Designing a nanobody against a CobW domain

The binder covers a largely β-strand surface on a cobalamin synthesis CobW domain protein from Actinomycetes, where nonpolar side chains lie among polar and positively charged ones. All structures and binding changes described here come from computation, not from experiment.

Target sequence: MHTGQAEQGGQGGHVHADSVTVRAAGPVDAAALVDLLEDPPPSAYRIKGVVAVDAGRGARPYVVNVVGRQVHIATGPEGVEPGLVAIGTSLDKAAVRARLEGALRPARGRSTRDGVRRLVQHKRLSV

Starting nanobody: EVQLVESGGGLVQPGGSLRLSCAASGRTFSINGVGWFRQAPGQEREFVALILWSGGGTDYSDSAKGRFTISRDNAKNTVYLQMNSLKPEDTGVYFCAADKLTLDPFSYWGQGTQVTVSS

Folding the sequences together gives this model.
């Protein structure tokens, strides 16, 4: 063990952080995504990522952030690896992975009207 | 990469105020969000506040709402945490952290600044 202090990621409260990352294979269903974002695993203090959704004009990337159980969604850039990361102190990793996989299941076409409306509403409320 | 430097911590009496700063340098164009976290002795690190680097979104923990305000000055690449009505339970090391849009679960973290609230 080094006697010096760690620089990146090691100072103070980082040493026991857990994470689960799930990559998206392609565009996802808007309702499935929003279901996760509105009811995140209680052990995760952060969810983030870029996810493509087809809201009727072709698949478009969205940046999603969940912090303090609030959902923030914005139009995202192209070229970012799609997926989600959940971060917490003591995650039930299998349960969290299952939740993320459900949210990222591939869409079979464009998302339902209700799912798209919920996604767009969060984007509007994320100033 | 991104480097973060916190400042503004110190000793303050209950009811007092402090303003923390988190100065970012390096590839700051890649920042997605900046948050403040704190860790009291013997406790796990806890979320305090978040601001998205663009779009203006903010969020606060229940313990911070109504007393703390997060803000940013993008011209200075700096995020602030204004802490009012401080209580002894706010004592701890305050860290700022930045993340990117990548799937890397780790963000950049500063070294921390000590805040001590006691008479």
């Amino acid at each position: 063990m080094h006697t010096g202090q760690a620089e990146q990621g090691g100072q103070g409260g980082h040493v026991h952080a857990d994470s689960v990352t799930v990559r998206a294979a392609g565009p996802v269903d808007a309702a499935a995504l929003v279901d996760l974002l509105e009811d995140p695993p209680p052990s995760a203090y952060r969810i983030k990522g870029v996810v493509a959704v087809d809201a009727g004009r072709g698949a478009r990337p969205y940046v999603v952030n969940v912090v303090g159980r609030q959902v923030h969604i914005a139009t995202g850039p192209e070229g970012v690896e799609p997926g989600l990361v959940a971060i917490g102190t003591s995650l039930d990793k299998a349960a969290v992975r299952a939740r993320l996989e459900g949210a990222l299941r591939p869409a079979r076409g464009r998302s339902t009207r209700d799912g798209v409306r919920r996604l767009v509403q969060h984007k509007r409320l994320s100033v | 990469e991104v480097q973060l430097v916190e400042s503004g911590g110190g000793l303050v009496q209950p009811g007092g105020s402090l303003r923390l700063s988190c100065a970012a340098s390096g590839r700051t164009f890649s920042i997605n969000g900046v948050g403040w976290f704190r860790q009291a002795p013997g406790q796990e690190r806890e979320f305090v506040a978040l601001i998205l680097w663009s779009g203006g979104g903010t969020d606060y923990s229940d313990s911070a709402k109504g007393r703390f305000t997060i803000s940013r000055d993008n011209a200075k690449n700096t995020v602030y945490l204004q802490m009012n009505s401080l209580k002894p339970e706010d004592t701890g090391v305050y860290f700022c952290a930045a993340d990117k849009l990548t799937l890397d679960p780790f963000s950049y973290w500063g070294q921390g600044t000590q805040v001590t609230v006691s008479s």

Residues are numbered sequentially along each chain, without an antibody numbering scheme. At the start, the binder's CDR2 lies over target Asn65, Val67, Gln70 and His72, while its CDR3 reaches from target Arg46 and Lys48 to Val63 and Val85. Each step makes substitutions in the best design so far and is compared with it.

What does Leu52→Val/Leu101→Met do to the starting nanobody? It is predicted to be deleterious. In CDR2, the shorter valine keeps target Asn65 but loses His72. In CDR3, methionine retains only Pro77 of the target's Val50, Val63 and Pro77 patch, and the binder shifts. Thinner packing at either site could be responsible.

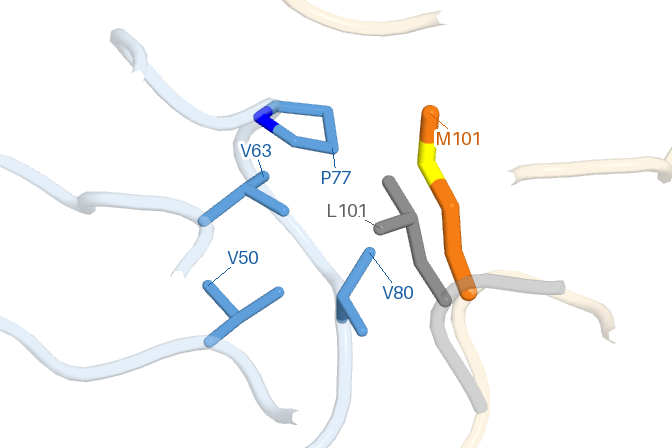
Leu101→Met near target Val50, Val63, Pro77 and Val80, with the old side chain gray, the new one orange and target residues blue. Throughout, dashed lines are the polar contacts of just the one model drawn; some don't hold up in repeat predictions, and the text doesn't count them.

How does Leu50→Pro/Leu52→His fare in CDR2? It is expected to hurt badly. The leucines rested on target Val67 and on Asn65 and His72, respectively, but the variant cannot be placed reliably. Proline may disrupt the binder's strand, and histidine may be too polar for its site.

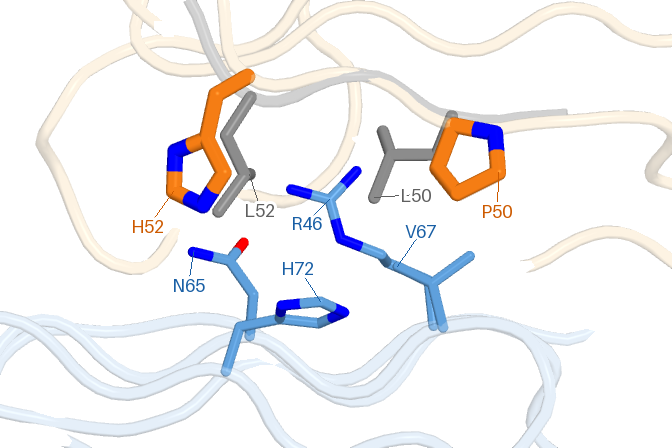
Leu50→Pro/Leu52→His, laid onto the earlier pose, near target Arg46, Asn65, Val67 and His72.

What follows from Thr102→Tyr/Pro105→Met in CDR3? The modelled interface deteriorates. Tyr102 keeps the backbone hydrogen bond to target Lys48, and Met105 adds target Ile87 to the existing Ser19 contact. However, the binder moves and its Leu103 loses target Glu81. Proline's rigidity may have helped shape the loop.

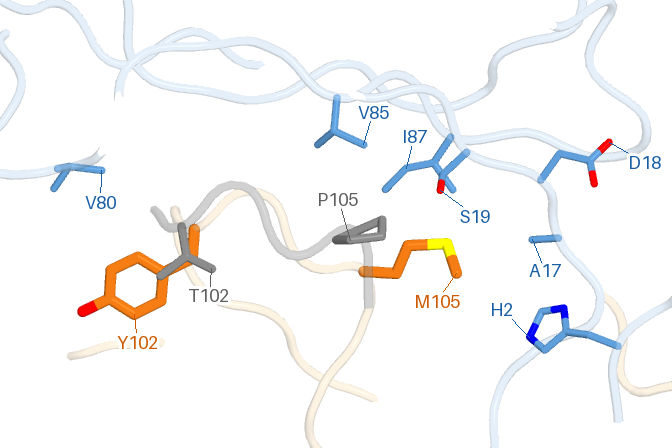
Thr102→Tyr/Pro105→Met near target Ser19, Val80, Val85 and Ile87.

What is the effect of Leu52→Tyr/Gly55→Ser? It is predicted to destabilize the complex severely, leaving no dependable binding arrangement. Tyrosine may crowd the space that leucine filled beside target Asn65 and His72. Binder Gly55 had no lasting target contact, though its flexibility could matter to the CDR2 turn.

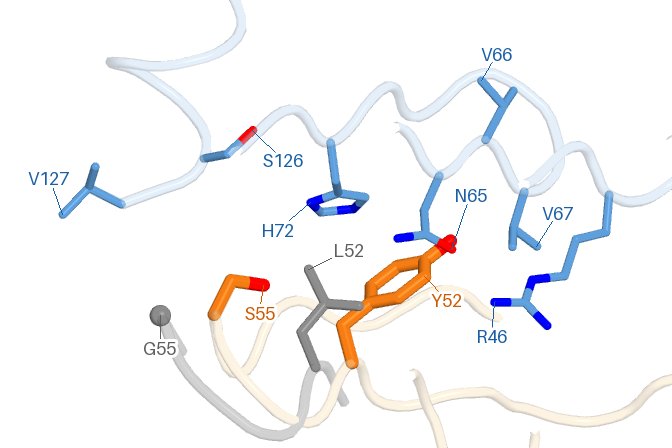
Leu52→Tyr/Gly55→Ser near target Arg46, Asn65, Val67 and His72.

How does the interface respond to Leu50→Ile/Gly57→Pro? The modelled interface improves, and both substitutions are carried forward. As the binder resettles, position 50 trades target Val67 for Arg46. Gly57 only grazed target His72, whereas proline's ring lies against Val67, Gln70 and His72. That added surface and a stiffer CDR2 are plausible reasons, but neither substitution is tested alone.

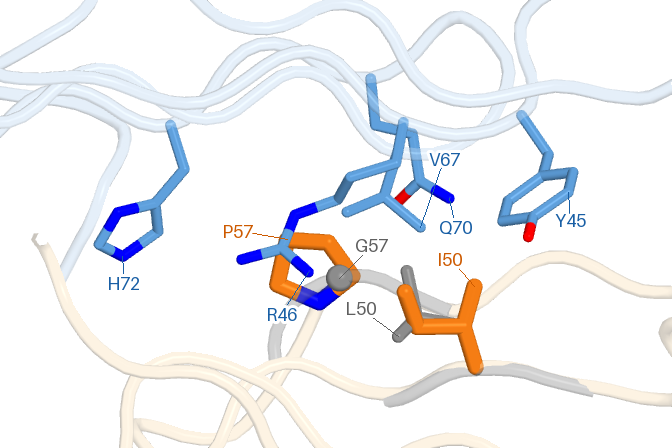
Leu50→Ile/Gly57→Pro, with the old binder laid onto the new pose, near target Tyr45, Arg46, Val67, Gln70 and His72.

What does Phe106→Ile do in CDR3? It is predicted to be beneficial and is kept. Phenylalanine only brushed target Tyr45, Arg46 and Ile87, and isoleucine only brushes Ala17. Nearby, binder Leu101 gains target Val50 and binder Pro105 gains Ser19 and Ile87, although binder Leu103 loses Leu84. The smaller side chain may let the loop seat better.

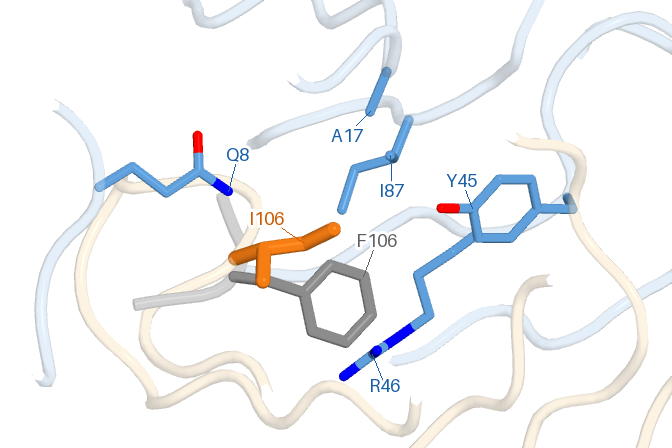
Phe106→Ile near target Ala17, Tyr45, Arg46 and Ile87.

What comes of Leu52→Ser/Pro57→Thr? The pair is predicted to be strongly deleterious. Leu52, by now against target Asn65, Val67 and His72, becomes a serine that merely skims Val67. Threonine keeps only target Gln70 of proline's three partners, and the binder shifts. These small polar residues probably leave the patch poorly covered.

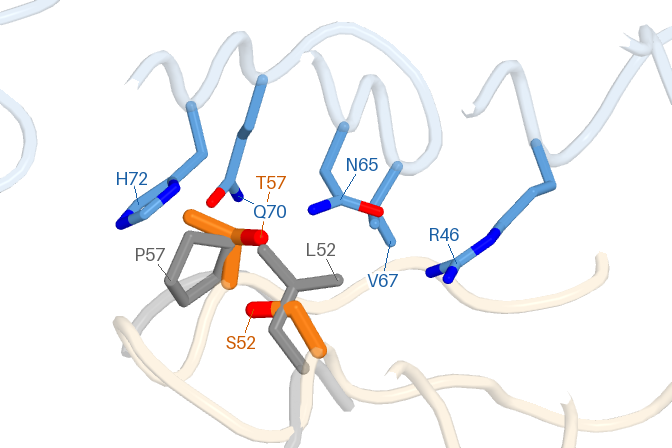
Leu52→Ser/Pro57→Thr near target Asn65, Val67, Gln70 and His72.

How does Gly33→Met/Leu101→Pro turn out? The modelled interface deteriorates sharply. In CDR1, methionine presses on target Arg46, which glycine hardly reached. Pro101 gives up target Val50, Val63 and Pro77 for a glancing touch on Val80. The binder moves, and its Leu52 and Pro57 both lose target Val67, so the new Arg46 contact appears a poor trade.

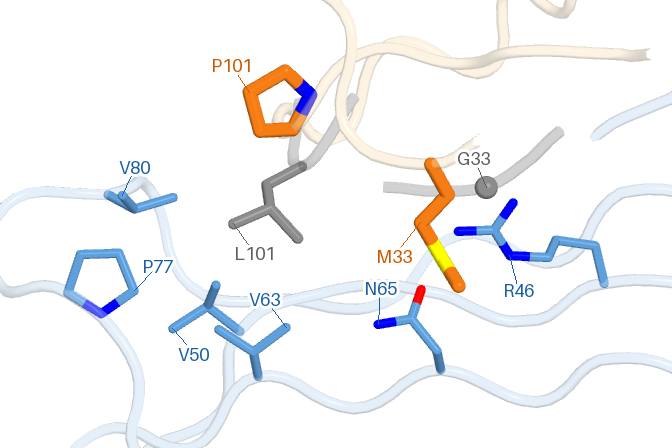
Gly33→Met/Leu101→Pro near target Arg46, Val50, Val63, Pro77 and Val80.

What does the charge reversal Lys100→Glu do? It is predicted to be neutral and is not kept. Both residues hydrogen-bond to target Lys48 through their backbone, which may explain why the charge matters little. A framework contact between binder Arg45 and target Val15 is lost at no evident cost.

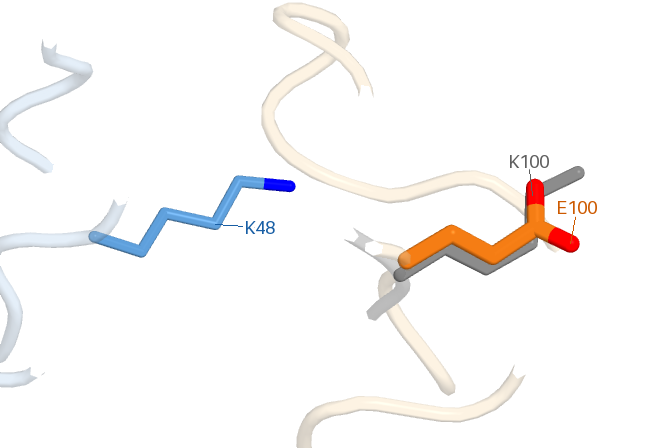
Lys100→Glu beside target Lys48.

What happens with Leu101→Arg/Ser107→Trp in CDR3? It is expected to hurt considerably. Arginine keeps target Val63 but loses Val50 and Pro77 as the binder shifts. Tryptophan replaces a serine with no stable contact and only grazes target Tyr45 and Arg46. A charge probably suits the nonpolar patch poorly, though tryptophan's bulk may also contribute.

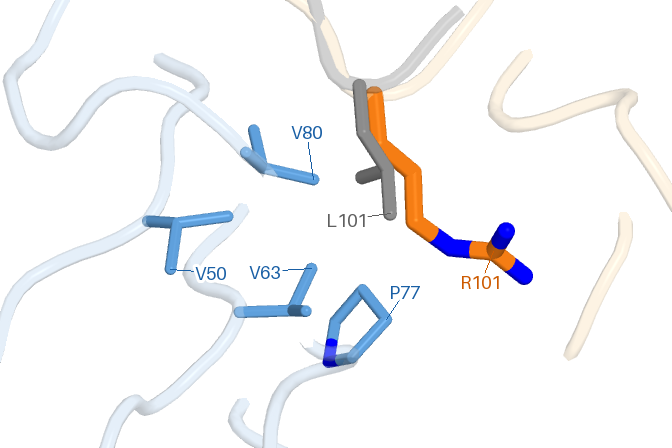
Leu101→Arg near target Val50, Val63, Pro77 and Val80.

How does the isomer exchange Ile50→Leu/Leu52→Ile fare? It is predicted to destabilize the complex greatly. Leu50 keeps target Arg46 and swaps Tyr45 for Val67, while Ile52 keeps Asn65 and Val67 but loses His72. These modest differences do not fully explain so large an effect, but they suggest that shape matters beyond hydrophobicity.

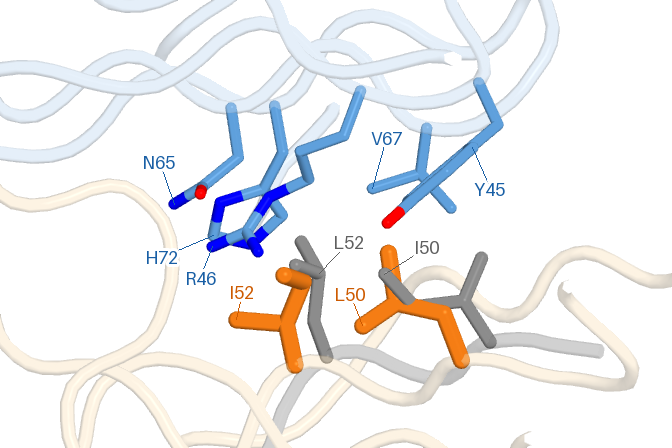
Ile50→Leu/Leu52→Ile near target Tyr45, Arg46, Asn65, Val67 and His72.

What does Gly33→Lys do by itself? It is predicted to be highly deleterious. Glycine lay just within reach of target Arg46, while lysine scarcely meets Asn65. The binder is displaced, its Phe47 losing target Tyr45 and its Pro57 losing Val67. Since the methionine variant also shifted, there may be little room here for a long side chain.

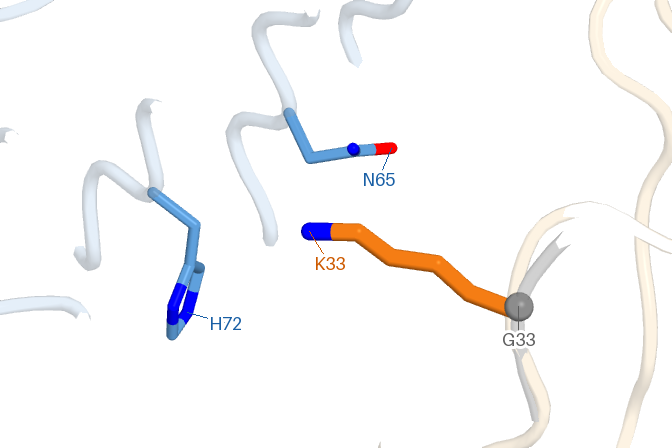
Gly33→Lys, with the old binder laid onto the new pose, near target Asn65 and His72.

What results from Asp99→Pro/Ile106→Val in CDR3? The modelled interface deteriorates drastically, and no trustworthy pose emerges. Asp99 formed salt bridges with target Arg46 and Lys48, which proline cannot do. Because Ile106 had only a marginal contact with target Ala17, losing the aspartate is the likelier cause.

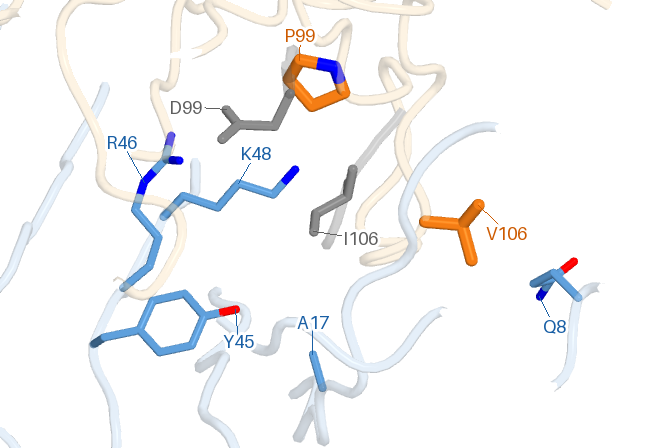
Asp99→Pro/Ile106→Val near target Ala17, Tyr45, Arg46 and Lys48.

What about Leu52→Trp/Asp99→Tyr? It is expected to hurt severely, and the binder's position becomes uncertain. Tryptophan may be too large for leucine's place against target Asn65, Val67 and His72. Tyrosine lacks the negative charge that paired with target Arg46 and Lys48. Either could account for the result.

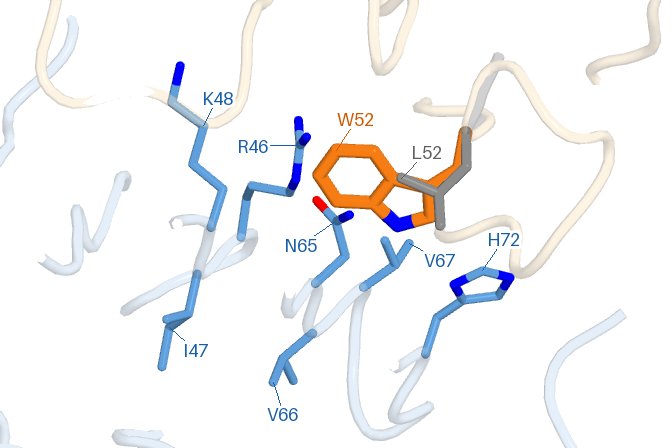
Leu52→Trp, laid onto the earlier pose, near target Arg46, Asn65, Val67 and His72.

How does Leu101→Tyr/Tyr108→Met play out in CDR3? It is predicted to stabilize the complex, and both substitutions are kept. Tyr101 holds target Val63 and Pro77 and exchanges Val50 for Val80, while binder Leu103 regains target Leu84. Position 108 has no persistent target contact before or after. A broad ring plausibly suits the nonpolar patch, although an indirect effect of Met108 cannot be excluded.

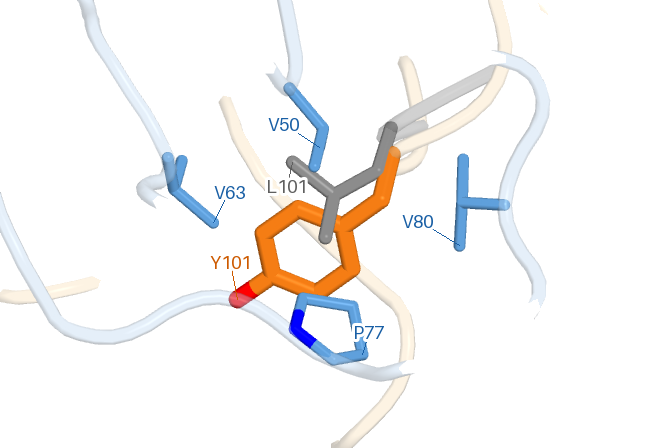
Leu101→Tyr near target Val50, Val63, Pro77 and Val80.

What does Leu52→Ala/Ser54→Phe do in CDR2? It is predicted to be very deleterious. Alanine loses leucine's contacts with target Asn65, Val67 and His72, and phenylalanine fails to keep even serine's light touch on His72. The binder shifts and its Tyr101 loses target Val80. Bulk at position 54 apparently cannot make up for a gap at 52.

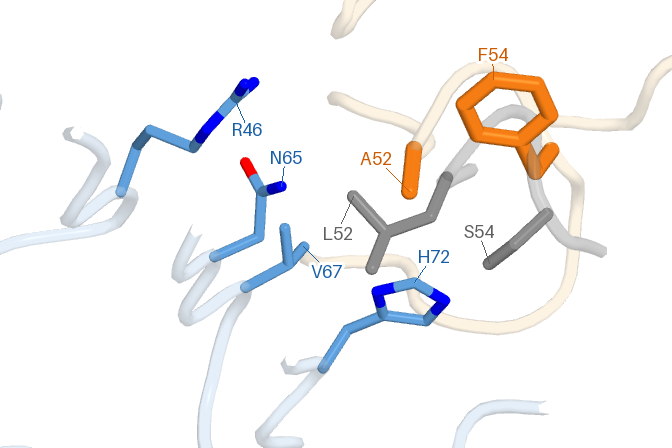
Leu52→Ala/Ser54→Phe near target Arg46, Asn65, Val67 and His72.

The best design overall carries Leu50→Ile/Gly57→Pro/Leu101→Tyr/Phe106→Ile/Tyr108→Met. It is predicted to bind far better than the starting nanobody, and its interface is modelled with confidence.

Final nanobody: EVQLVESGGGLVQPGGSLRLSCAASGRTFSINGVGWFRQAPGQEREFVAIILWSGGPTDYSDSAKGRFTISRDNAKNTVYLQMNSLKPEDTGVYFCAADKYTLDPISMWGQGTQVTVSS

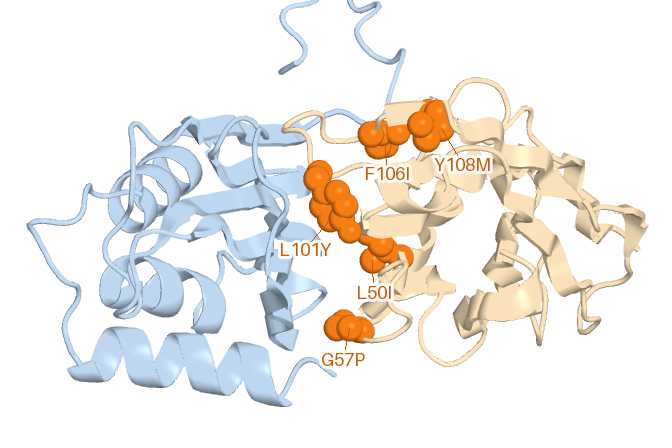
The whole final complex, with the target pale blue, the binder pale orange and side chains that differ from the start as orange spheres.

On this target, the predictions favor close nonpolar packing by CDR2. Binder Leu52 covers target Asn65, Val67 and His72, flanked by Ile50 against target Tyr45 and Arg46 and by Pro57 against target Val67, Gln70 and His72. Every variant replacing Leu52 fares worse, though each also carries a second substitution.

In CDR3, they favor a negative charge at binder position 99 for target Arg46 and Lys48, with backbone hydrogen bonds to Lys48 from binder positions 100, 102 and 104. Position 100 accepts either charge. Position 101 suits a large uncharged side chain, with tyrosine against target Val63, Pro77 and Val80 in the best design. Binder Leu103 lies on target Thr21, Leu84 and Val85, and binder Pro105 on target Ser19 and Ile87, while isoleucine is preferred to phenylalanine at 106.

The predictions argue against long side chains at binder position 33, shrinking, enlarging or reshaping Leu52, removing the charge at 99, and proline or arginine at 101. Only the warning about position 33 has support from a substitution tested alone.